# A nanobody against a cystatin domain-containing protein

The target was a cystatin domain-containing protein from Durocryptodira: MSSMGGWSETLDATRKVQVIADEVKPQLEEKDKKPYPVFVAIKYRSQMVAGTNYLIKVSVSNSNDECVHLKVFQSLPHEKKGPSLTSYETGKTKNDPLEPF

The starting nanobody, numbered sequentially rather than by an antibody scheme: QVKLEESGGGLVQAGGSLRLSCAASGRTFSILHTGWFRQTPGKERELVAAINWSGSSTHYADSVKGRFTISRDNAKSTVYLQMNSLKPEDTAVYYCAAGLIDSVGPYWGPGTQVTVSS

Predicted complex (target, then binder):
């Protein structure tokens, strides 16, 4: 049972958030069975757990407002593991709220 | 930079209560959320409770739900952990942690020892 509490407000993505998105991009492409040649993080939220959960809104088109929402887990630094794509939602737009899932 | 300082730890009888405080100073506007972790020797730190910086959203470990309450005081940039109905298994070093905008991991305080005697 995942907790929905402890999430930050929605913030503009930073370069660090883009790096996290890029690191899980191959996992998304594998699970969704399609390439994402446009992949620009625009918003995020974070949650303190035994590590950090991120929700990331990624713009995936240059020509419309199509987005995907990613849920990503980053373990604490001492575990020396890269970020892991926990789940995702497709068919989102820039205006869809970034709600926990 | 952000600085975190814990206080309020100590020795308490099982069934008793303690209140931990974590005072944040420095560039506190960069804090997104804060929380309390605890660690016993030889084990990894575990999350106990977290609260976002506005105070609108909280999260608790299952082992402490109903017994511990995290809160914050906006005026003092301080986060509290009220620990009630303490058990010997709550014995640990308790660390305050802060997640910052554009930071790789939590910033940690030095920790405060809580010892619950049976």

Every structure, and every verdict on whether a mutation helped binding, was computed rather than measured.

## The CDR loops and the target's Ser46–Met48 strand

We began with L32R+S57R. With these applied, predicted binding was reduced. In CDR1, the binder's Leu32 had rested against the target's Leu11 and Tyr44, while Ser57 in CDR2 had hydrogen-bonded to the target's Gly6 backbone. The variant had no reliable pose, so we could only suspect that long, charged arginines suited these sites poorly.

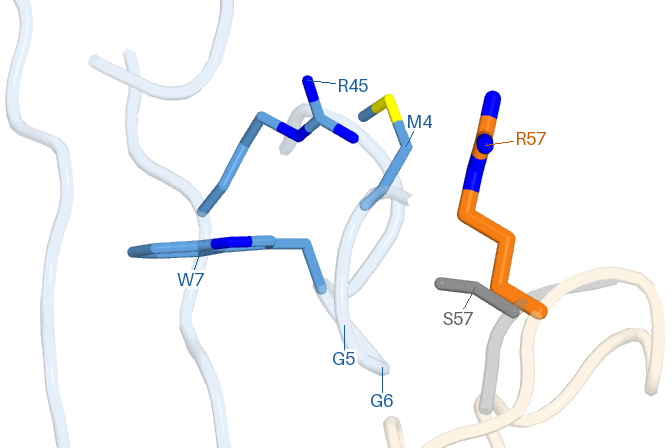
S57R near the target's Gly5, Gly6, Trp7 and Arg45, with the old side chain gray, the new one orange and target residues blue. These views use one predicted model apiece and draw its polar contacts as dashes; the discussion ignores those that don't recur across predictions.

With S57T+S103F in place, the binder was predicted to underperform the working design, still our starting sequence. Threonine kept the hydroxyl at position 57 but added a branch, and phenylalanine replaced a CDR3 serine that only grazed the target's Lys16 and Tyr54. The complex was again too uncertain to show which mattered.

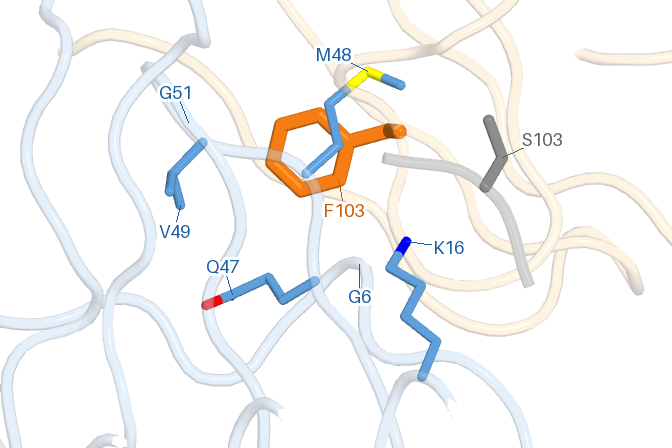
S103F laid onto the earlier design's pose, with the target's Lys16, Gln47, Met48 and Val49.

Round three, H33E+T34M in CDR1, was strongly unfavorable in the prediction. The binder's His33 had hydrogen-bonded to the target's Ser46 and packed against Gln47 and Met48, which Thr34 only brushed. No dependable pose emerged, though burying a glutamate beside that uncharged strand could have been costly.

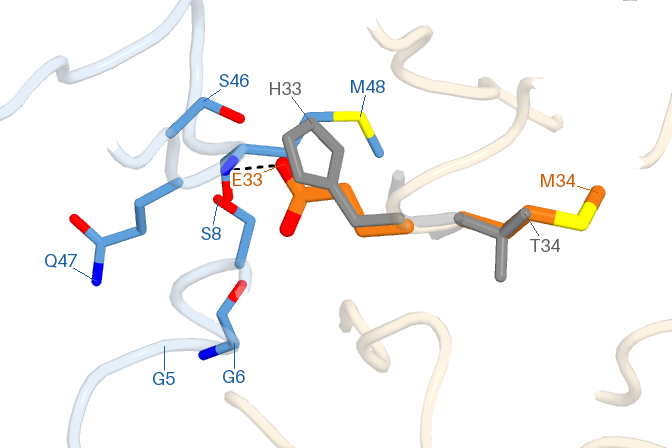
H33E+T34M, with the target's Ser8, Ser46, Gln47 and Met48.

Against the working design, H33L+V104I+P106Y was predicted to give a better binder. Leu33 gave up the hydrogen bond but packed against the target's Ser8, Ser46, Gln47 and Met48. In CDR3, Ile104 settled against the target's Lys16, which valine had hardly reached. Tyr106 kept proline's contact with the target's Leu76, added Met48 and Gly51, and hydrogen-bonded to Thr52 and the Gly51 backbone. The binder's Ala50 also met the target's Met48. Fuller packing probably helped, though no single mutation could take the credit, and we carried all three forward.

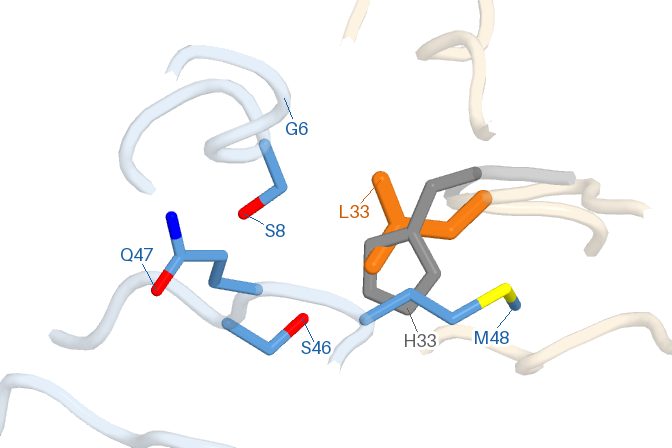
H33L, with the target's Ser8, Ser46, Gln47 and Met48.

## CDR3 and the target's Met48–Thr52 turn

Consider I101P+Y106R. Relative to the new working design, predicted affinity was sharply lowered. The binder's Ile101 had packed on the target's Leu11 and made a backbone hydrogen bond to Tyr44. Proline removed a backbone NH there, while arginine put a charge where Tyr106 had lain against largely greasy surface. Without a trustworthy pose, either explanation remained open.

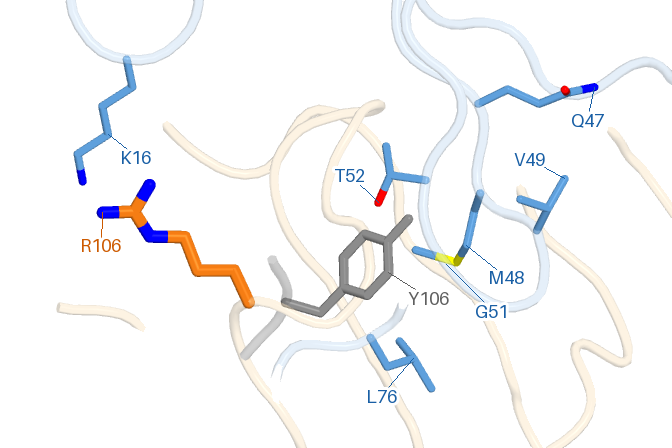
Y106R laid onto the earlier design's pose, with the target's Met48, Gly51, Thr52 and Leu76.

What L33T+Y106Q produced was much weaker predicted binding. Both mutations put smaller, polar groups in place of side chains that had covered the target's Met48. Lost hydrophobic packing was a reasonable guess, but the model could not place this variant with confidence.

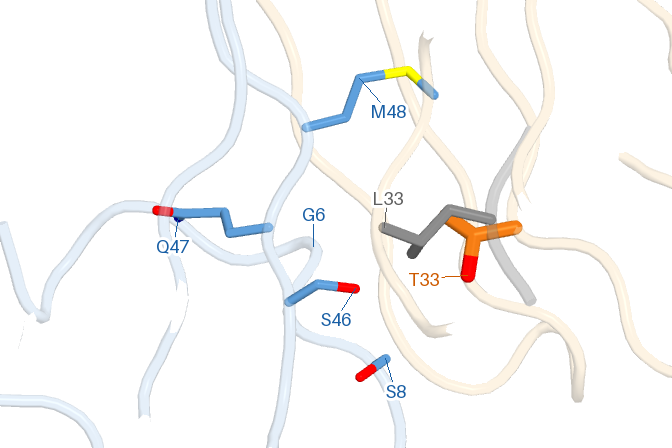
L33T laid onto the earlier design's pose, with the target's Ser8, Ser46, Gln47 and Met48.

## The loops near the target's Lys16 and Glu9

With S103E applied, binding was presumably enhanced. Like the serine before it, the binder's Glu103 only skimmed the target's Lys16, so the contacts did not explain the gain. Attraction between opposite charges, which needs no tight packing, may have done it. We kept the glutamate.

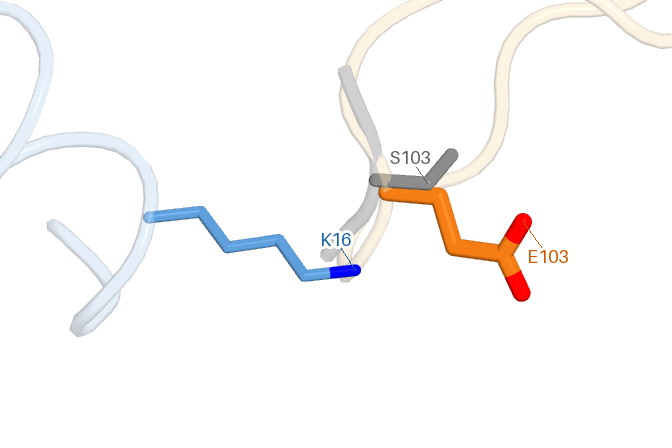
S103E beside the target's Lys16.

With T34M+W53G in place, the binder outperformed the working design in the prediction. Met34 touched the target's Met48 as lightly as threonine had. In CDR2, Trp53 had made no lasting contact, and Gly53 just reached the target's Glu9. The binder's His59 even lost its packing on the target's Gly6. The contacts offered no clear reason for the improvement, and both mutations stayed.

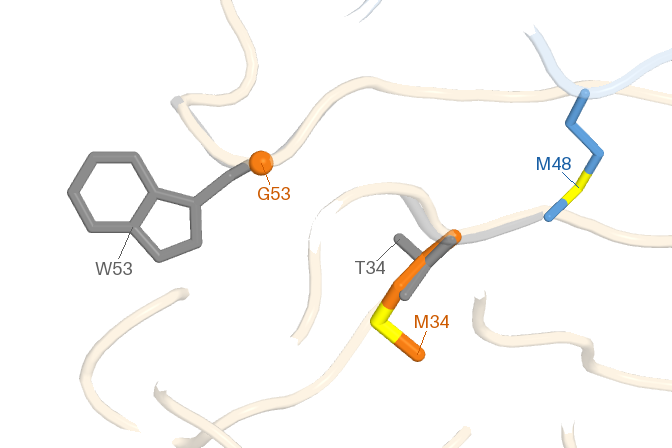
T34M+W53G, with the target's Met48.

Round nine, L33N+E103S+I104V, came out unfavorable in the model. Asn33 exchanged leucine's broad packing for hydrogen bonds to the target's Ser46, and the binder's Leu32 lost its hold on the target's Ser8, Leu11 and Tyr44. Ser103 shed the charge but made a backbone hydrogen bond to the target's Tyr54, while Val104 met Gln74 instead of Lys16 and Ile20. Apparently the new contacts did not repay what was lost.

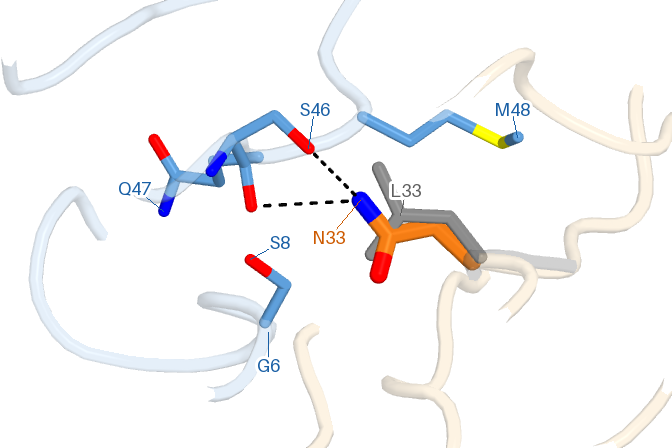
L33N, with the target's Ser8, Ser46, Gln47 and Met48.

## CDR3 along the target's sheet

Against the working design, G99F was predicted to leave a far poorer binder. The binder's Gly99 had scarcely touched the target's Met48, whereas phenylalanine packed on Ser46, Thr52 and Tyr54. Elsewhere, though, the binder's Ala97 lost the target's Met48, and His59 lost the target's Met1. Perhaps this version of the loop could hold the ring only by shifting the rest of the interface.

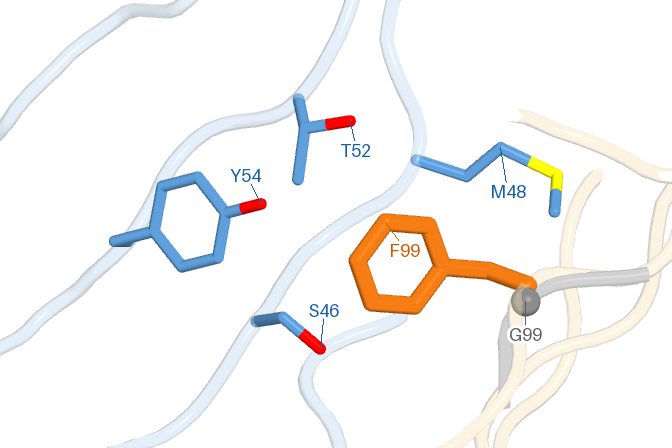
G99F, with the target's Ser46, Met48, Thr52 and Tyr54.

Consider T58Y+G99I. Predicted affinity was neither appreciably raised nor lowered. Position 58 in CDR2 bonded to the target's Gly6 backbone to backbone, which tyrosine did just as threonine had. Ile99 packed on the target's Met48 and Thr52, but the binder's Ala97 again lost Met48. It looked like an even trade, and we kept neither mutation.

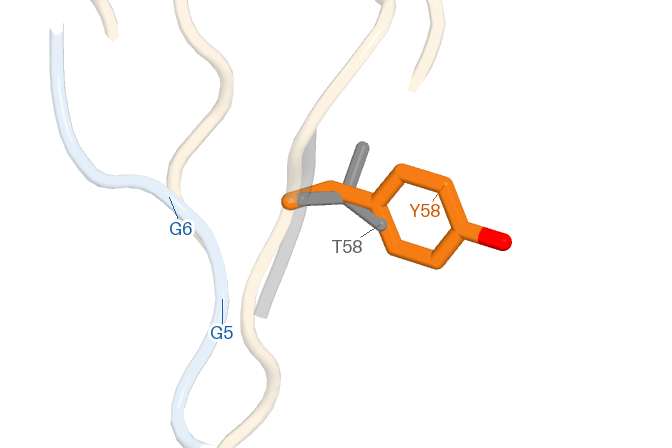
T58Y beside the target's Gly5 and Gly6.

What I101P+G105H produced was tighter predicted binding. Pro101 retained the target's Leu11 and added packing on Tyr44, while its backbone hydrogen bond moved from Tyr44 to Ser46. His105 brushed the target's Pro77, where glycine had made no regular contact. The binder's Asp102 gained packing on the target's Lys16 and Tyr44, and Glu103 on Lys16, although Leu32 lost its packing. Adding a proline and removing a glycine may have stiffened CDR3 in a useful shape. The pair joined the working design, which suggested that arginine had been the main trouble in round five.

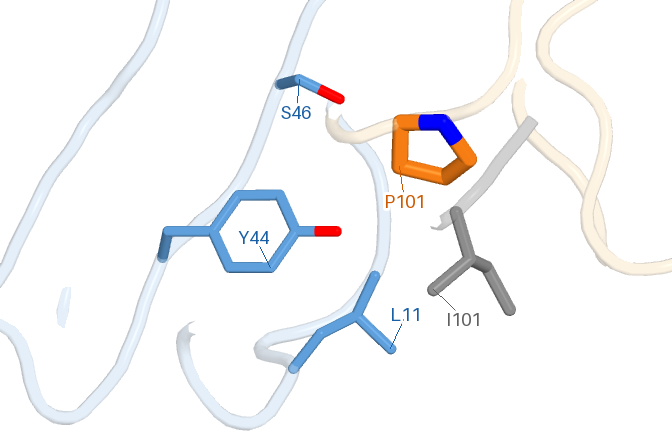
I101P, with the target's Leu11, Tyr44 and Ser46.

With D102S+I104Q applied, predicted binding was greatly reduced. The binder's Asp102 had hydrogen-bonded to the target's Thr14 and packed on Thr14, Lys16 and Tyr44. Serine held only Tyr44, through packing and a backbone hydrogen bond. Gln104 met the target's Gln74, as isoleucine had in this design, but the binder's Glu103 came off Lys16. Removing an acid near that lysine was a plausible cause, though not an isolated one.

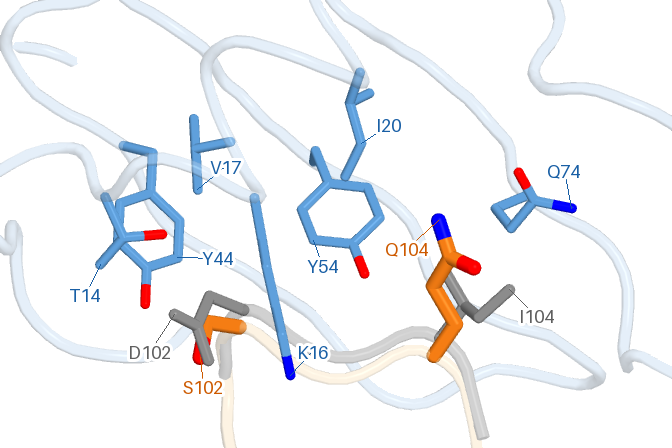
D102S+I104Q, with the target's Thr14, Lys16, Tyr44 and Gln74.

## The binder's face around the target's Met48

With L33I+S54T in place, the binder was expected to underperform the working design. Ile33 kept the target's Ser46 and Met48 but missed Ser8 and Gln47. In CDR2, Thr54 lost serine's faint contact with the target's Glu9. Since isoleucine is as greasy as leucine, shape may have mattered at position 33 as well.

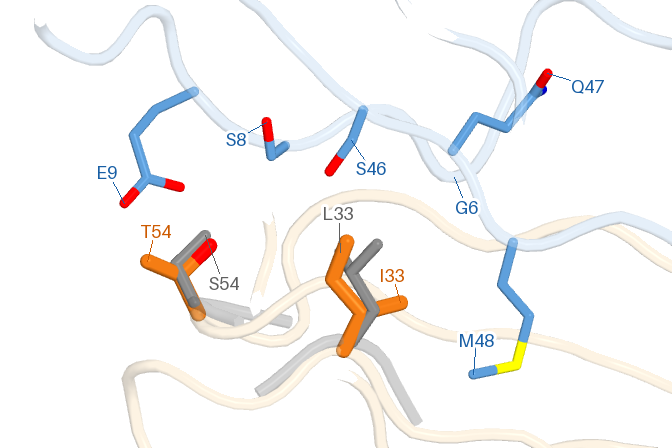
L33I+S54T, with the target's Ser8, Glu9, Ser46, Gln47 and Met48.

Round fifteen, A50Y+Y106N, was computed to be strongly unfavorable. The binder's Ala50 in CDR2 and Tyr106 had both packed on the target's Met48, and Tyr106 had also held Leu76, Gly51 and Thr52. One site gained a ring as the other lost one, and no convincing pose remained.

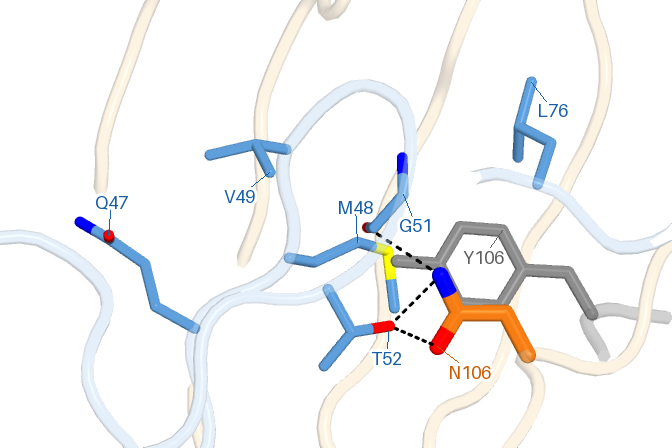
Y106N, with the target's Met48, Gly51, Thr52 and Leu76.

Against the working design, A50Y alone was predicted to make a far poorer binder. The pose was again unreliable, even with Tyr106 intact. Alanine's methyl group had already reached the target's Met48, so there was probably no room for a ring. This mutation could have accounted for the previous round by itself.

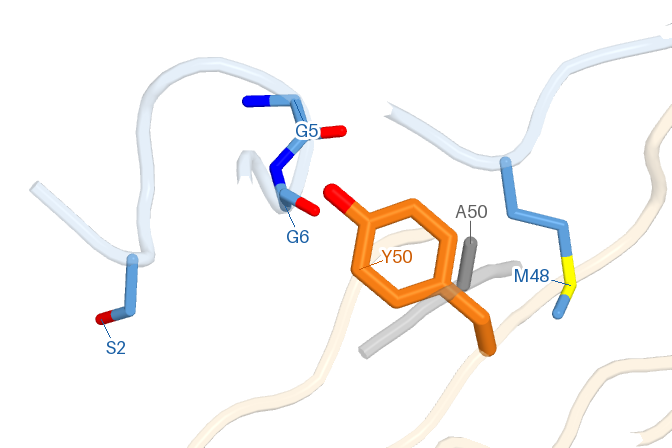
A50Y, with the target's Ser2, Gly5, Gly6 and Met48.

## CDR3 between the target's helix and sheet

Consider H59S+D102I. Predicted affinity fell steeply. Ser59 still packed on the target's Gly5, but Ile102 kept only the target's Tyr44, losing Thr14 and Lys16. The binder's Glu103 lost its packing and salt bridge with that lysine, and Tyr106 swapped its hydrogen bond to the target's Thr52 for one to the Val49 backbone. As in round thirteen, the aspartate seemed to have supported its neighbor, though again it was not changed alone.

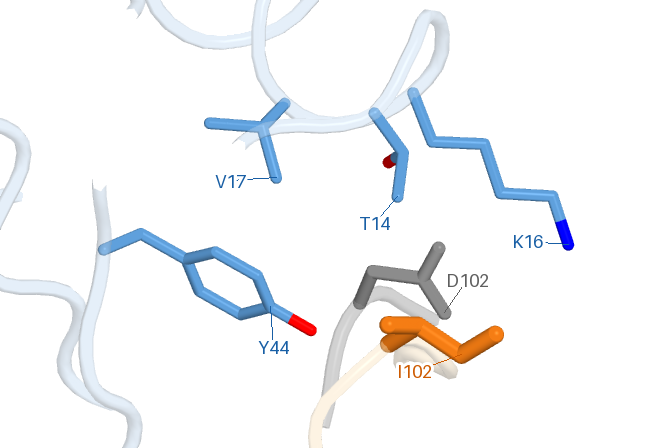
D102I, with the target's Thr14, Lys16, Val17 and Tyr44.

What G99F+L100S produced was tighter binding in the model. Phe99 packed on the target's Ser46, Thr52 and Tyr54, as in round ten, but this time the binder's Ala97 kept its contact with Met48. Neither leucine nor serine at position 100 made sustained contact. The binder's Asn52 gained packing on the target's Gly6, Glu103 gained a backbone hydrogen bond to Lys16, and Pro101's backbone bond returned to Tyr44. Against that, the binder's Leu33 lost the target's Met48, and Asp102 lost its bond to Thr14. Ser100, or the Pro101 and His105 acquired since round ten, may have let the loop accommodate the ring. We kept both mutations.

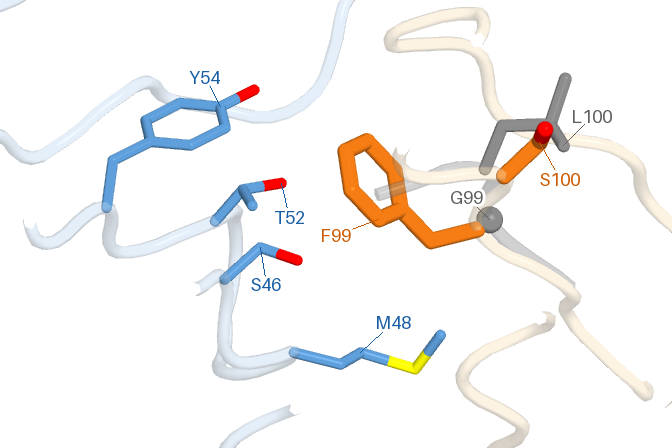
G99F+L100S, with the target's Ser46, Met48, Thr52 and Tyr54.

## The whole interface

That design was the best overall, with a confidently modelled interface and far better predicted binding than the start. It carried H33L+T34M+W53G+G99F+L100S+I101P+S103E+V104I+G105H+P106Y.

Its sequence was: QVKLEESGGGLVQAGGSLRLSCAASGRTFSILLMGWFRQTPGKERELVAAINGSGSSTHYADSVKGRFTISRDNAKSTVYLQMNSLKPEDTAVYYCAAFSPDEIHYYWGPGTQVTVSS

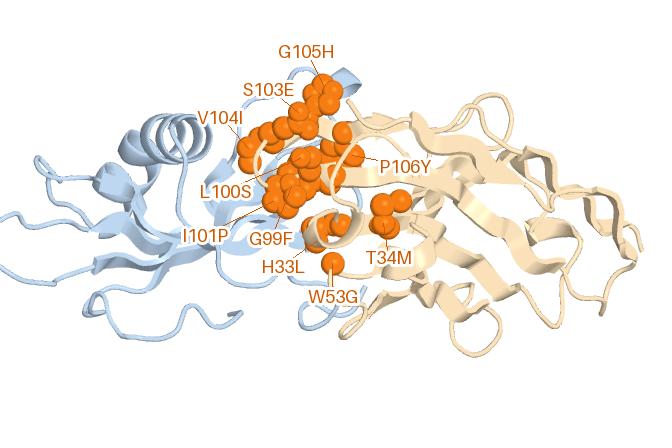
The whole final complex, with the target pale blue, the binder pale orange and side chains that differ from the start as orange spheres.

So what did this target want? The predictions favored a hydrophobic cradle for its Met48, built from the binder's Phe37, Leu47, Ala50, Ala97 and Tyr106. They favored a small side chain at position 50, leucine at 33 against the target's Ser46 and Gln47, and tyrosine at 106, able both to pack and to hydrogen-bond. The binder's Asn52, Ser57 and His59 supplied polar groups for the backbone of the target's Gly5–Trp7 stretch.

In CDR3, they favored acids at 102 and 103 near the target's Lys16, isoleucine at 104 against its helix, and proline at 101 against its Leu11 and Tyr44. Phenylalanine at 99 was favored only once the surrounding loop had changed.

The clearest thing to avoid was a bulky ring at 50. On evidence from combined mutations, the predictions also argued against replacing Ser57, Asp102 or Tyr106, and against polar or β-branched substitutes for Leu33.